# Designing a minibinder for a bacterial DUF1036 domain-containing protein

Target sequence: MQLHFRNSYGPRIWVAIMYYDTGCNSYGSPWATRGWWAIDYGTSAYVLNTNNRYAYFYAEAADGAVWAGPYGPIYVPQSAFSLCENIGQTGARIVGLREVYIPSDSHTVNLVP

Starting binder, 65 residues: QLDPDNAMLLIEKETGEYYVVFYDKDTLEELGRVQITKAQKNELYRLKKAGDREGFKEAVRRILQ

Backbone model:
């Protein structure tokens, strides 16, 4: 199952995800984290191929808009990253996540106002 | 005030040091952190993997004493 994000909002959006990955079990959970995808208005990014119908995301736009929720929280570094749920670094922010259900083989989360 | 309900495990990537980090429930700003031992980290991992929320909170309380 493939997950995409589309910027239907306006200013550039940066997306980070948390997704199922049993390789992270050695760090106390089966959840990996990855970011950032920069997505310009009217474009989409393919971010994930997964066997789990649930994934999680955080997004922020250049104008300060935020897409966050009650899941996690997780650490997000400023630079590009590929980590596990419990891994952080000095200066990383803590953000809450939104849940995504992936209903089909390809799904697009449409980021809107 | 540091609340075990709003605590998360941290492995610091650069140093390999282990922490429990406390955050504000509403703002998610870090309120404080406590460096922990590998044994304490392993116990917290086990409790989190088991889904034992009450056990995790109790282990954090013991760290705060």
């Amino acid at each position: 199952m493939q997950l995409h994000f589309r910027n239907s909002y306006g200013p550039r959006i940066w997306v980070a995800i948390m997704y199922y990955d049993t390789g992270c079990n050695s760090y106390g959970s089966p959840w990996a984290t990855r970011g950032w995808w920069a997505i310009d208005y009217g474009t989409s990014a393919y971010v994930l191929n997964t066997n789990n119908r649930y994934a999680y995301f955080y997004a922020e736009a250049a104008d300060g808009a935020v897409w966050a929720g009650p899941y996690g929280p997780i650490y997000v570094p400023q630079s590009a990253f590929s980590l596990c749920e419990n891994i952080g670094q000095t200066g990383a922010r803590i953000v809450g996540l939104r849940e995504v259900y992936i209903p089909s083989d390809s799904h697009t989360v449409n980021l809107v106002p | 005030q540091l609340d075990p309900d709003n605590a998360m495990l941290l492995i610091e990537k650069e140093t390999g040091e282990y922490y429990v980090v406390f955050y504000d429930k509403d703002t998610l700003e870090e309120l404080g952190r406590v460096q922990i031992t590998k044994a304490q980290k392993n116990e917290l991992y086990r409790l989190k993997k088991a889904g034992d929320r009450e056990g995790f909170k109790e282990a954090v309380r013991r760290i705060l004493q």

The site consists mostly of target loops, around Asn25 to Pro30, Pro73 to Tyr75 and Glu85 to Gly96. The binder's first strand makes backbone hydrogen bonds to target Asn86 and Gly88, with its second strand, loops and first helix supplying further contacts. All structures and outcomes here are computed predictions, and none has been tested experimentally.

Each variant is made from, and compared with, the best design so far, called the parent. Substitutions are always in the binder, and target residues are labelled as such.

## The helix and the first two strands

Problem: Would glutamine in place of Tyr45 hurt the binder's grip on the target?

Solution: No, binding is predicted to hold steady, and the parent stays. In the helix, glutamine keeps tyrosine's hydrogen bond to the backbone of target Tyr27 and its contact with target Gly28. It gives up packing against target Tyr27 and Asn86, which apparently costs little.

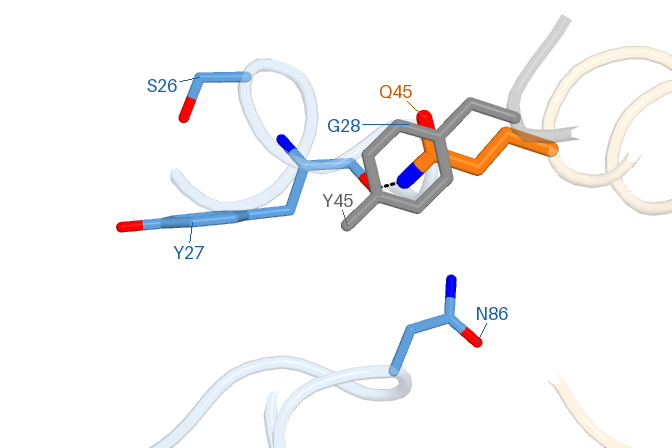
Glutamine (orange) in place of Tyr45 (gray), beside target Tyr27, Gly28 and Asn86 (blue). The close-ups each come from a single predicted structure, whose polar contacts are dashed; the text counts only contacts that most of the models share.

Problem: Can a variant with aspartate in place of Tyr23 out-bind the parent?

Solution: No, it is predicted to fall short. The second strand's tyrosine rests against target Pro73, and the variant has no reliable placement. Aromatic rings pack well on proline, so a short, charged side chain is probably a poor substitute.

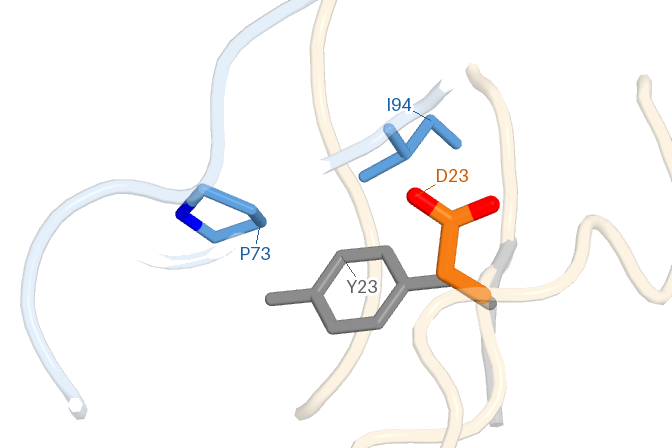
Aspartate in place of Tyr23, laid onto the parent's pose near target Pro73 and Ile94.

Problem: Does lysine in place of Leu9 improve binding?

Solution: No, it makes predicted binding worse. Leucine packs against target Asn86 from the first strand, while the lysine variant's position is uncertain. A charge may be hard to accommodate so close to the paired backbones.

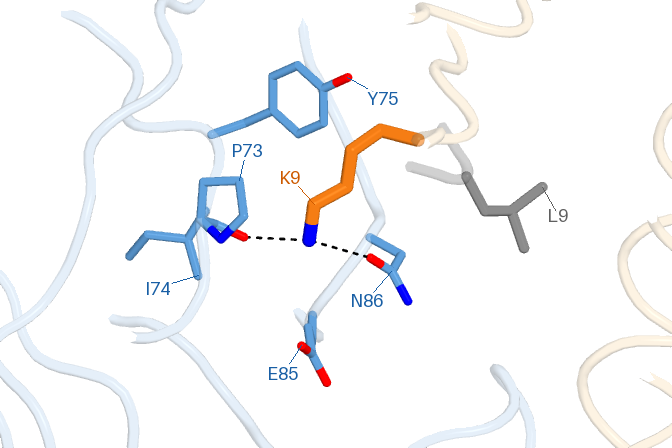
Lysine in place of Leu9, with target Tyr75, Glu85 and Asn86.

Problem: How should we rate isoleucine in place of Glu12, phenylalanine in place of Lys13 and serine in place of Lys49, taken together?

Solution: Harmful, the prediction suggests. In the parent, Glu12 hydrogen-bonds to the backbone of target Thr90, Lys13 lies against target Leu83 and bonds to the target Gly88 backbone, and Lys49 grazes target Asn25 and Gly28. The variant cannot be placed with confidence, and no single substitution can be blamed.

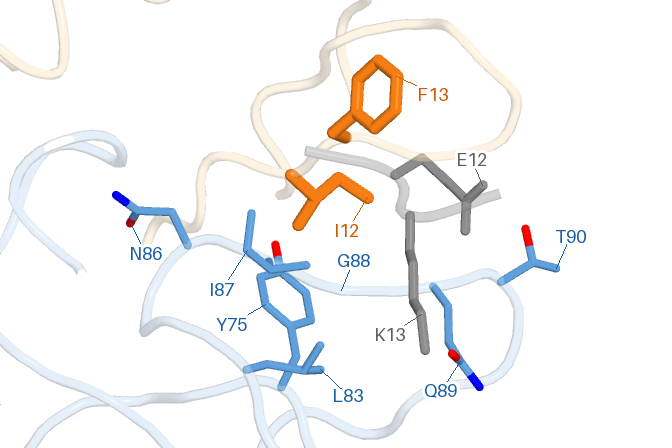
Isoleucine in place of Glu12 and phenylalanine in place of Lys13, laid onto the parent's pose near target Leu83, Gly88 and Thr90.

Problem: Is a variant with glycine in place of Leu9, isoleucine in place of Leu10 and leucine in place of Tyr45 a downgrade?

Solution: Yes, a predicted downgrade. The original residues cover target Asn86, Tyr75, Gly88, Tyr27 and Gly28, and no dependable pose emerges without them. Glycine may loosen the strand, and leucine cannot make Tyr45's hydrogen bond, but the effects are not separated.

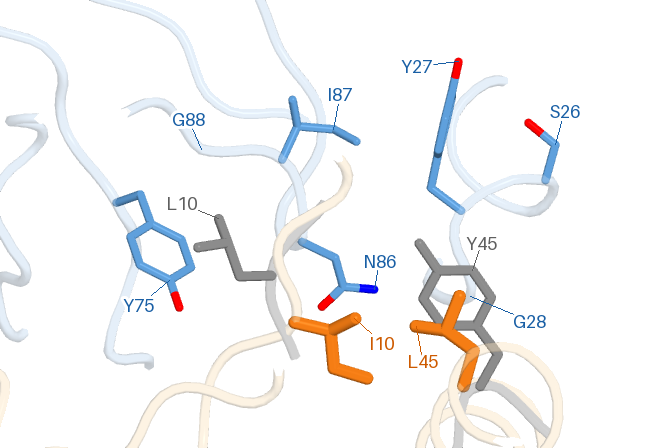
Isoleucine in place of Leu10 and leucine in place of Tyr45, laid onto the parent's pose near target Tyr27, Tyr75 and Gly88.

## Around target Tyr75

Problem: Is tryptophan in place of Glu30 expected to enhance or reduce affinity?

Solution: It is expected to enhance it greatly, and this variant becomes the parent. The loop glutamate only brushes target Ile94, whereas tryptophan packs against target Tyr75, Thr90, Gly91 and Ile94. New hydrogen bonds also join the Leu9 backbone to target Tyr75, and both Glu12 and Arg33 to target Thr90. The broad ring seems to cover an unused patch and settle its neighbours.

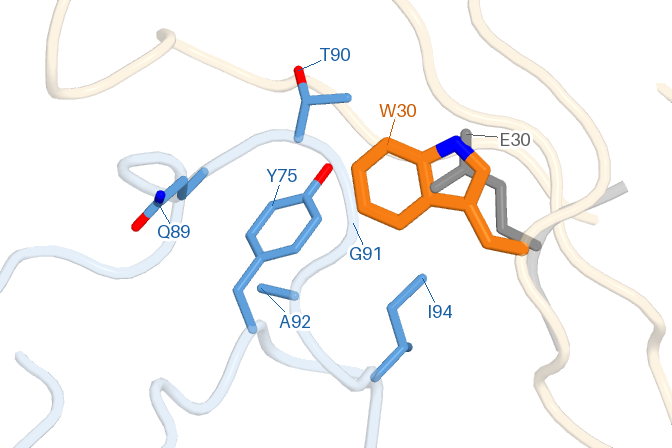
Tryptophan in place of Glu30, with target Tyr75, Thr90, Gly91 and Ile94.

Problem: Would tyrosine in place of Met8, serine in place of Leu10 and proline in place of Val21 hurt the binder's grip?

Solution: Yes, predicted binding is much weaker. Met8 spans target Pro73, Ile74, Tyr75 and Ile94, Leu10 meets target Tyr75 and Gly88, and Val21 sits at the fringe. The variant's placement is unresolved. Lost nonpolar packing or a proline disrupting the second strand could each contribute.

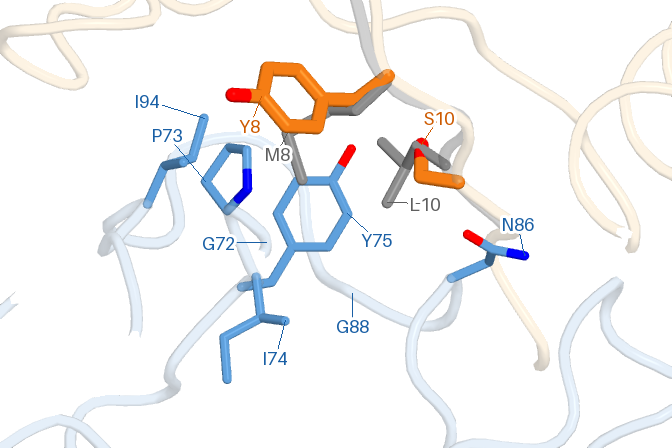
Tyrosine in place of Met8 and serine in place of Leu10, laid onto the parent's pose near target Pro73, Tyr75 and Gly88.

Problem: Can a variant with only isoleucine in place of Leu10 out-bind the parent?

Solution: No, it is predicted to fall far short. Isoleucine keeps the contact with target Gly88 but misses target Tyr75. Leu9 loses its backbone hydrogen bond to that tyrosine and Met8 leaves target Ile74, although Tyr23 gains target Ile94. Shape evidently matters, since isoleucine is as hydrophobic as leucine but branches closer to the backbone.

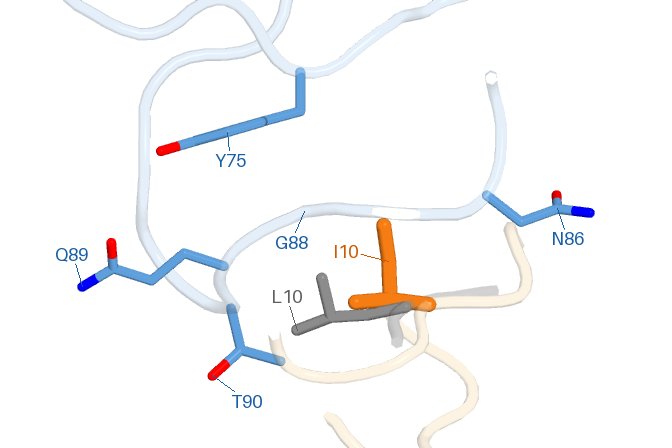
Isoleucine in place of Leu10, with target Tyr75 and Gly88.

## The flanking loops and helix

Problem: Do arginine in place of Lys13, tyrosine in place of Leu28 and methionine in place of Lys49 improve binding?

Solution: Yes, predicted binding improves, and all three pass into the new parent. Arg13 adds target Leu83 to the contacts lysine now makes with target Ile87 and Gly88. Tyr28 keeps target Ile94 and trades target Val95 for Pro73 and Gly96. Met49 packs against target Asn25, Gly28 and Ser29, an area lysine hardly reaches. Broader packing is a plausible cause, though the credit cannot be divided.

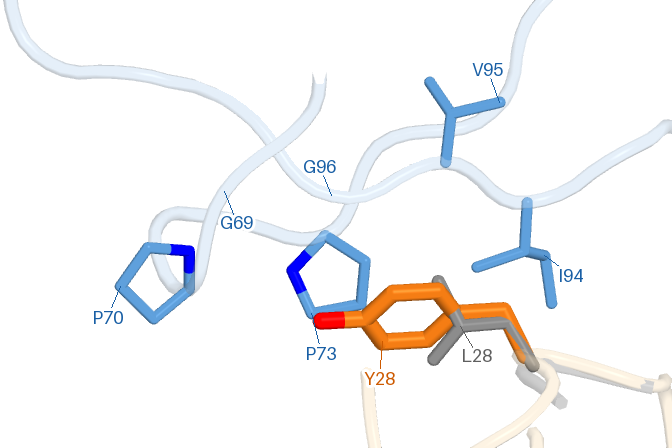
Tyrosine in place of Leu28, with target Pro73, Ile94, Val95 and Gly96.

Problem: How should we rate asparagine in place of Leu9, phenylalanine in place of Tyr45 and valine in place of Lys48?

Solution: Very harmful, by prediction. In the parent, Leu9 engages target Tyr75 and Asn86, Tyr45 lies on target Tyr27 and Gly28, and Lys48 forms a salt bridge with target Glu85. Valine cannot make that bridge, but with three changes and no trustworthy pose, the cause stays open.

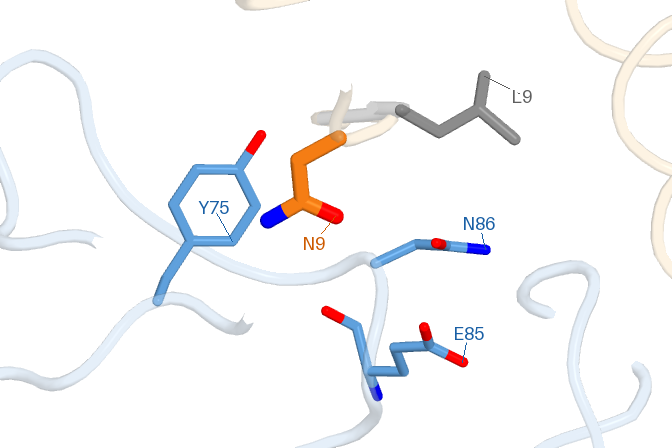
Asparagine in place of Leu9, laid onto the parent's pose near target Tyr75, Glu85 and Asn86.

Problem: Is arginine in place of Tyr28 a downgrade?

Solution: Yes, a predicted downgrade. Arginine hydrogen-bonds to the backbone of target Ile94 and packs on target Ile94 and Val95, but abandons target Pro73 and Gly96. Tyr23 picks up target Ile94, while Met49 loses its packing on target Asn25, Gly28 and Ser29. The new bond apparently does not repay these losses.

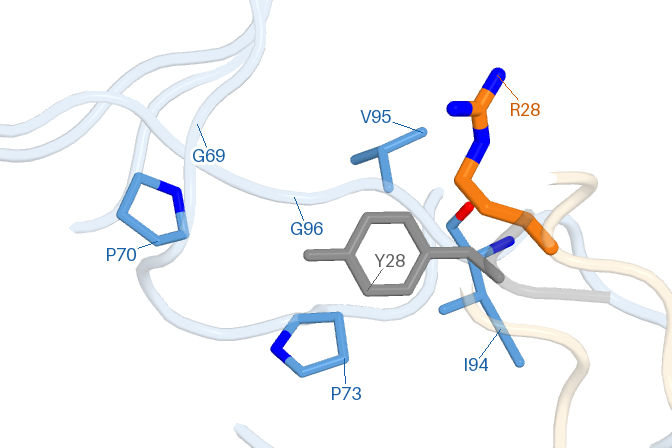
Arginine in place of Tyr28, with target Pro73, Ile94, Val95 and Gly96.

## Along the first strand and its neighbours

Problem: Is tryptophan in place of Glu12 expected to enhance or reduce affinity?

Solution: It is expected to do neither, so the parent stays. Tryptophan exchanges glutamate's hydrogen bonds to target Thr90 for packing along target Gly88 to Thr90, and Arg13 and Glu14 gain hydrogen bonds nearby. However, Trp30 loses target Thr90 and Gly91, and Arg33 loses its bond to target Thr90. Gains and losses seem to cancel.

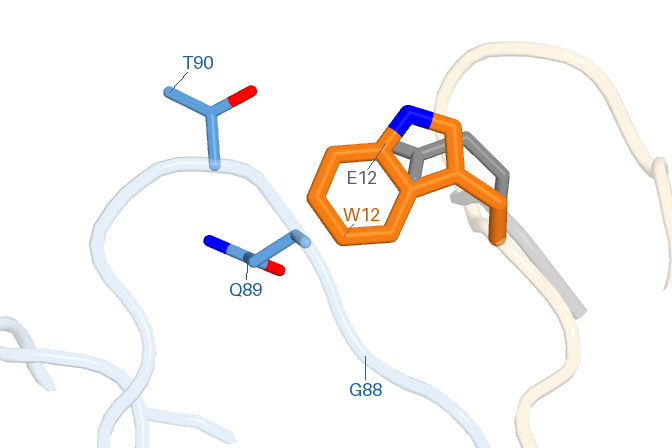
Tryptophan in place of Glu12, with target Gly88, Gln89 and Thr90.

Problem: Would valine in place of Ile11 hurt the binder's grip?

Solution: No, it is predicted to improve it, and valine is carried forward. Both residues make backbone hydrogen bonds with target Asn86 and Gly88, but valine drops the packing against target Tyr27 and Ile87. The contacts do not explain the gain, though a smaller side chain might let the strand seat more easily.

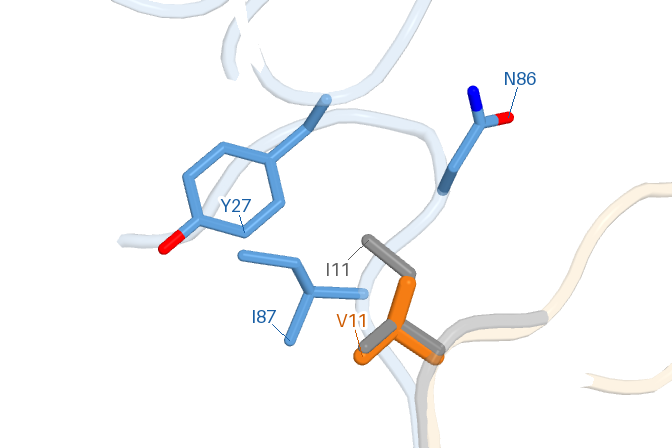
Valine in place of Ile11, with target Tyr27, Asn86 and Ile87.

Problem: Can a variant with valine in place of Arg13, lysine in place of Trp30 and glycine in place of Tyr45 out-bind the parent?

Solution: No, it is predicted to fall well short. Val13 stays near target Ile87 and Gly88 but leaves target Leu83, and Gly45 scarcely reaches the target. Lys30 replaces tryptophan's wide packing with hydrogen bonds to the backbones of target Thr90 and Ala92. Given its earlier benefit, losing tryptophan is a likely contributor, though it is not isolated here.

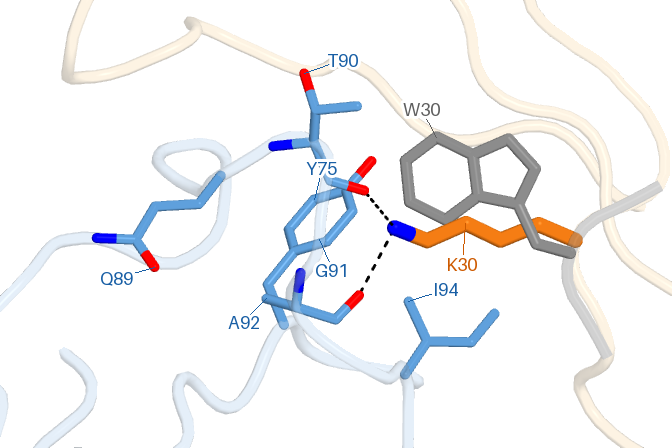
Lysine in place of Trp30, with target Tyr75, Thr90, Ala92 and Ile94.

Problem: Does glutamate in place of Leu10 improve binding?

Solution: No, it makes predicted binding far worse. Leucine fits against target Tyr75 and Gly88, and the variant finds no convincing pose. Glutamate probably sacrifices that fit and puts a charge where water has poor access.

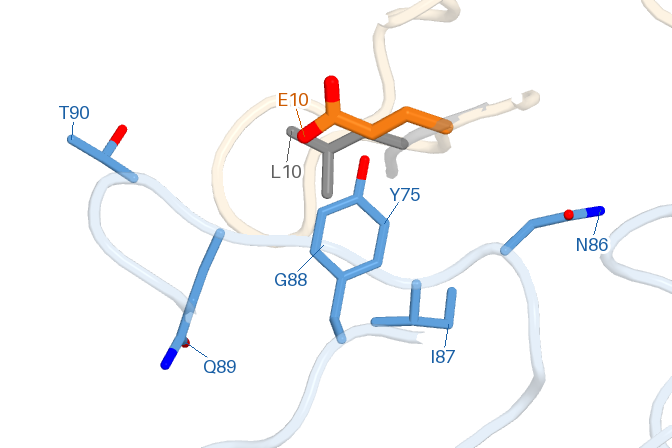
Glutamate in place of Leu10, with target Tyr75 and Gly88.

Problem: How should we rate tyrosine in place of Glu12, glutamine in place of Glu14 and phenylalanine in place of Tyr23?

Solution: Very harmful, the prediction suggests. Phe23 retains target Pro73, and Gln14 loses only a faint contact with target Gln89. Tyr12 packs on target Gly88 and Gln89 without bonding to target Thr90. Despite new packing by Val11 and Arg13, both Leu10 and Arg13 lose their hold on target Gly88. The strand may have shifted, but which substitution is responsible is unknown.

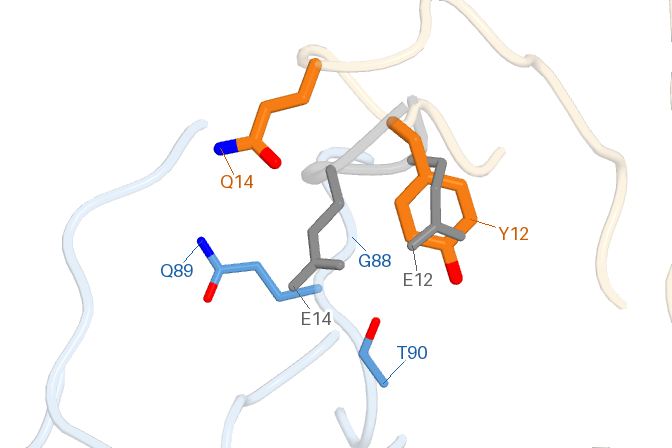
Tyrosine in place of Glu12 and glutamine in place of Glu14, with target Gly88, Gln89 and Thr90.

Problem: Is a variant with lysine in place of Met8, alanine in place of Arg13 and arginine in place of Met49 a downgrade?

Solution: Yes, a large predicted downgrade. Lys8 gains a salt bridge with target Glu85 and hydrogen bonds to target Pro73 and Asn86, but loses target Ile74 and Ile94. Ala13 keeps only its backbone bond, and Arg49 merely skims target Asn25 and Gly28. The polar gains seem unable to offset packing lost at three positions.

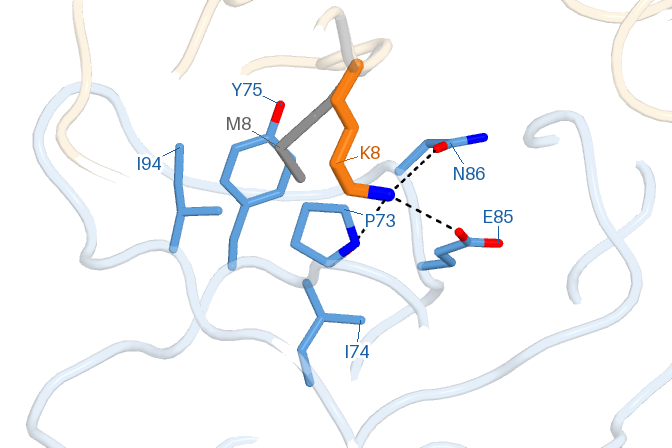
Lysine in place of Met8, with target Pro73, Ile74, Glu85, Asn86 and Ile94.

Problem: Are glutamine in place of Leu9, glutamine in place of Glu12 and threonine in place of Val21 expected to enhance or reduce affinity?

Solution: They are expected to reduce it sharply. The parent's Leu9 engages target Tyr75 and Asn86, Glu12 bonds to target Thr90, and Val21 lightly touches target Tyr75 and Ile94. The variant's pose is too uncertain to assign a cause, though every replacement of Leu9 has come with weaker predicted binding.

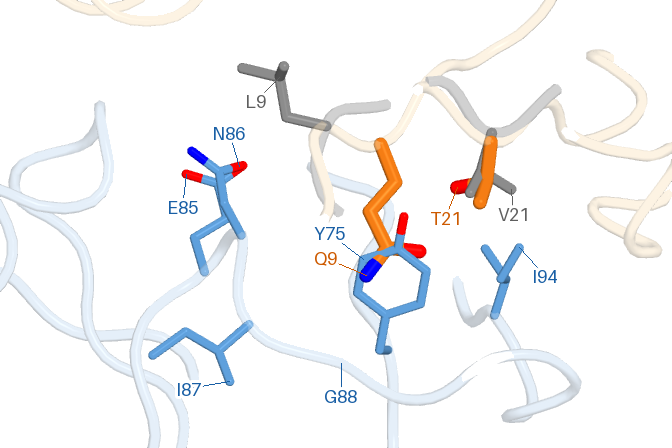
Glutamine in place of Leu9 and threonine in place of Val21, laid onto the parent's pose near target Tyr75, Asn86 and Ile94.

## The whole interface

The best design carries Val11, Arg13, Tyr28, Trp30 and Met49. It has a confidently modelled interface and is predicted to bind far better than the starting binder.

Its sequence: QLDPDNAMLLVERETGEYYVVFYDKDTYEWLGRVQITKAQKNELYRLKMAGDREGFKEAVRRILQ

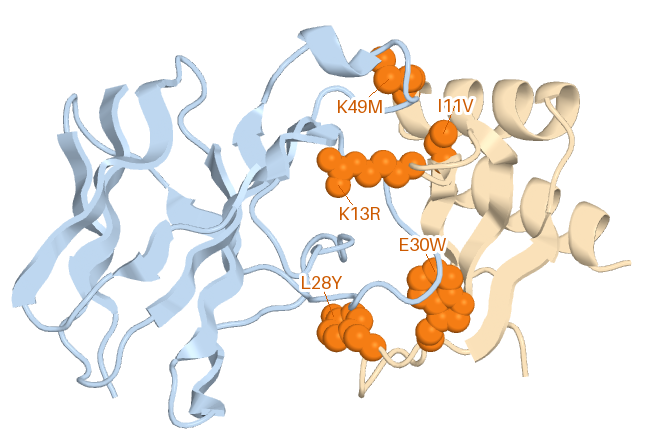
The final complex, with the target pale blue, the binder pale orange and side chains that differ from the start as orange spheres.

The predictions favor a binder strand bonded to the backbone of target Asn86 and Gly88, with nonpolar Met8, Leu9 and Leu10 packed around target Tyr75 and Asn86, and the compact valine at position 11. The clearest gain comes from tryptophan at position 30, covering target Tyr75, Thr90, Gly91 and Ile94. Aromatic rings at positions 23 and 28 suit target Pro73.

Arg13 and Met49 extend the packing, although their benefit appears only in combination with Tyr28. Lys48 pairs with target Glu85 but is never varied alone. There is some freedom at position 45, which tolerates glutamine, and position 12, which tolerates tryptophan.

The predictions argue against the charged replacements tried at positions 9, 10, 23 and 28, against even isoleucine at position 10, and against trading broad packing for extra hydrogen bonds.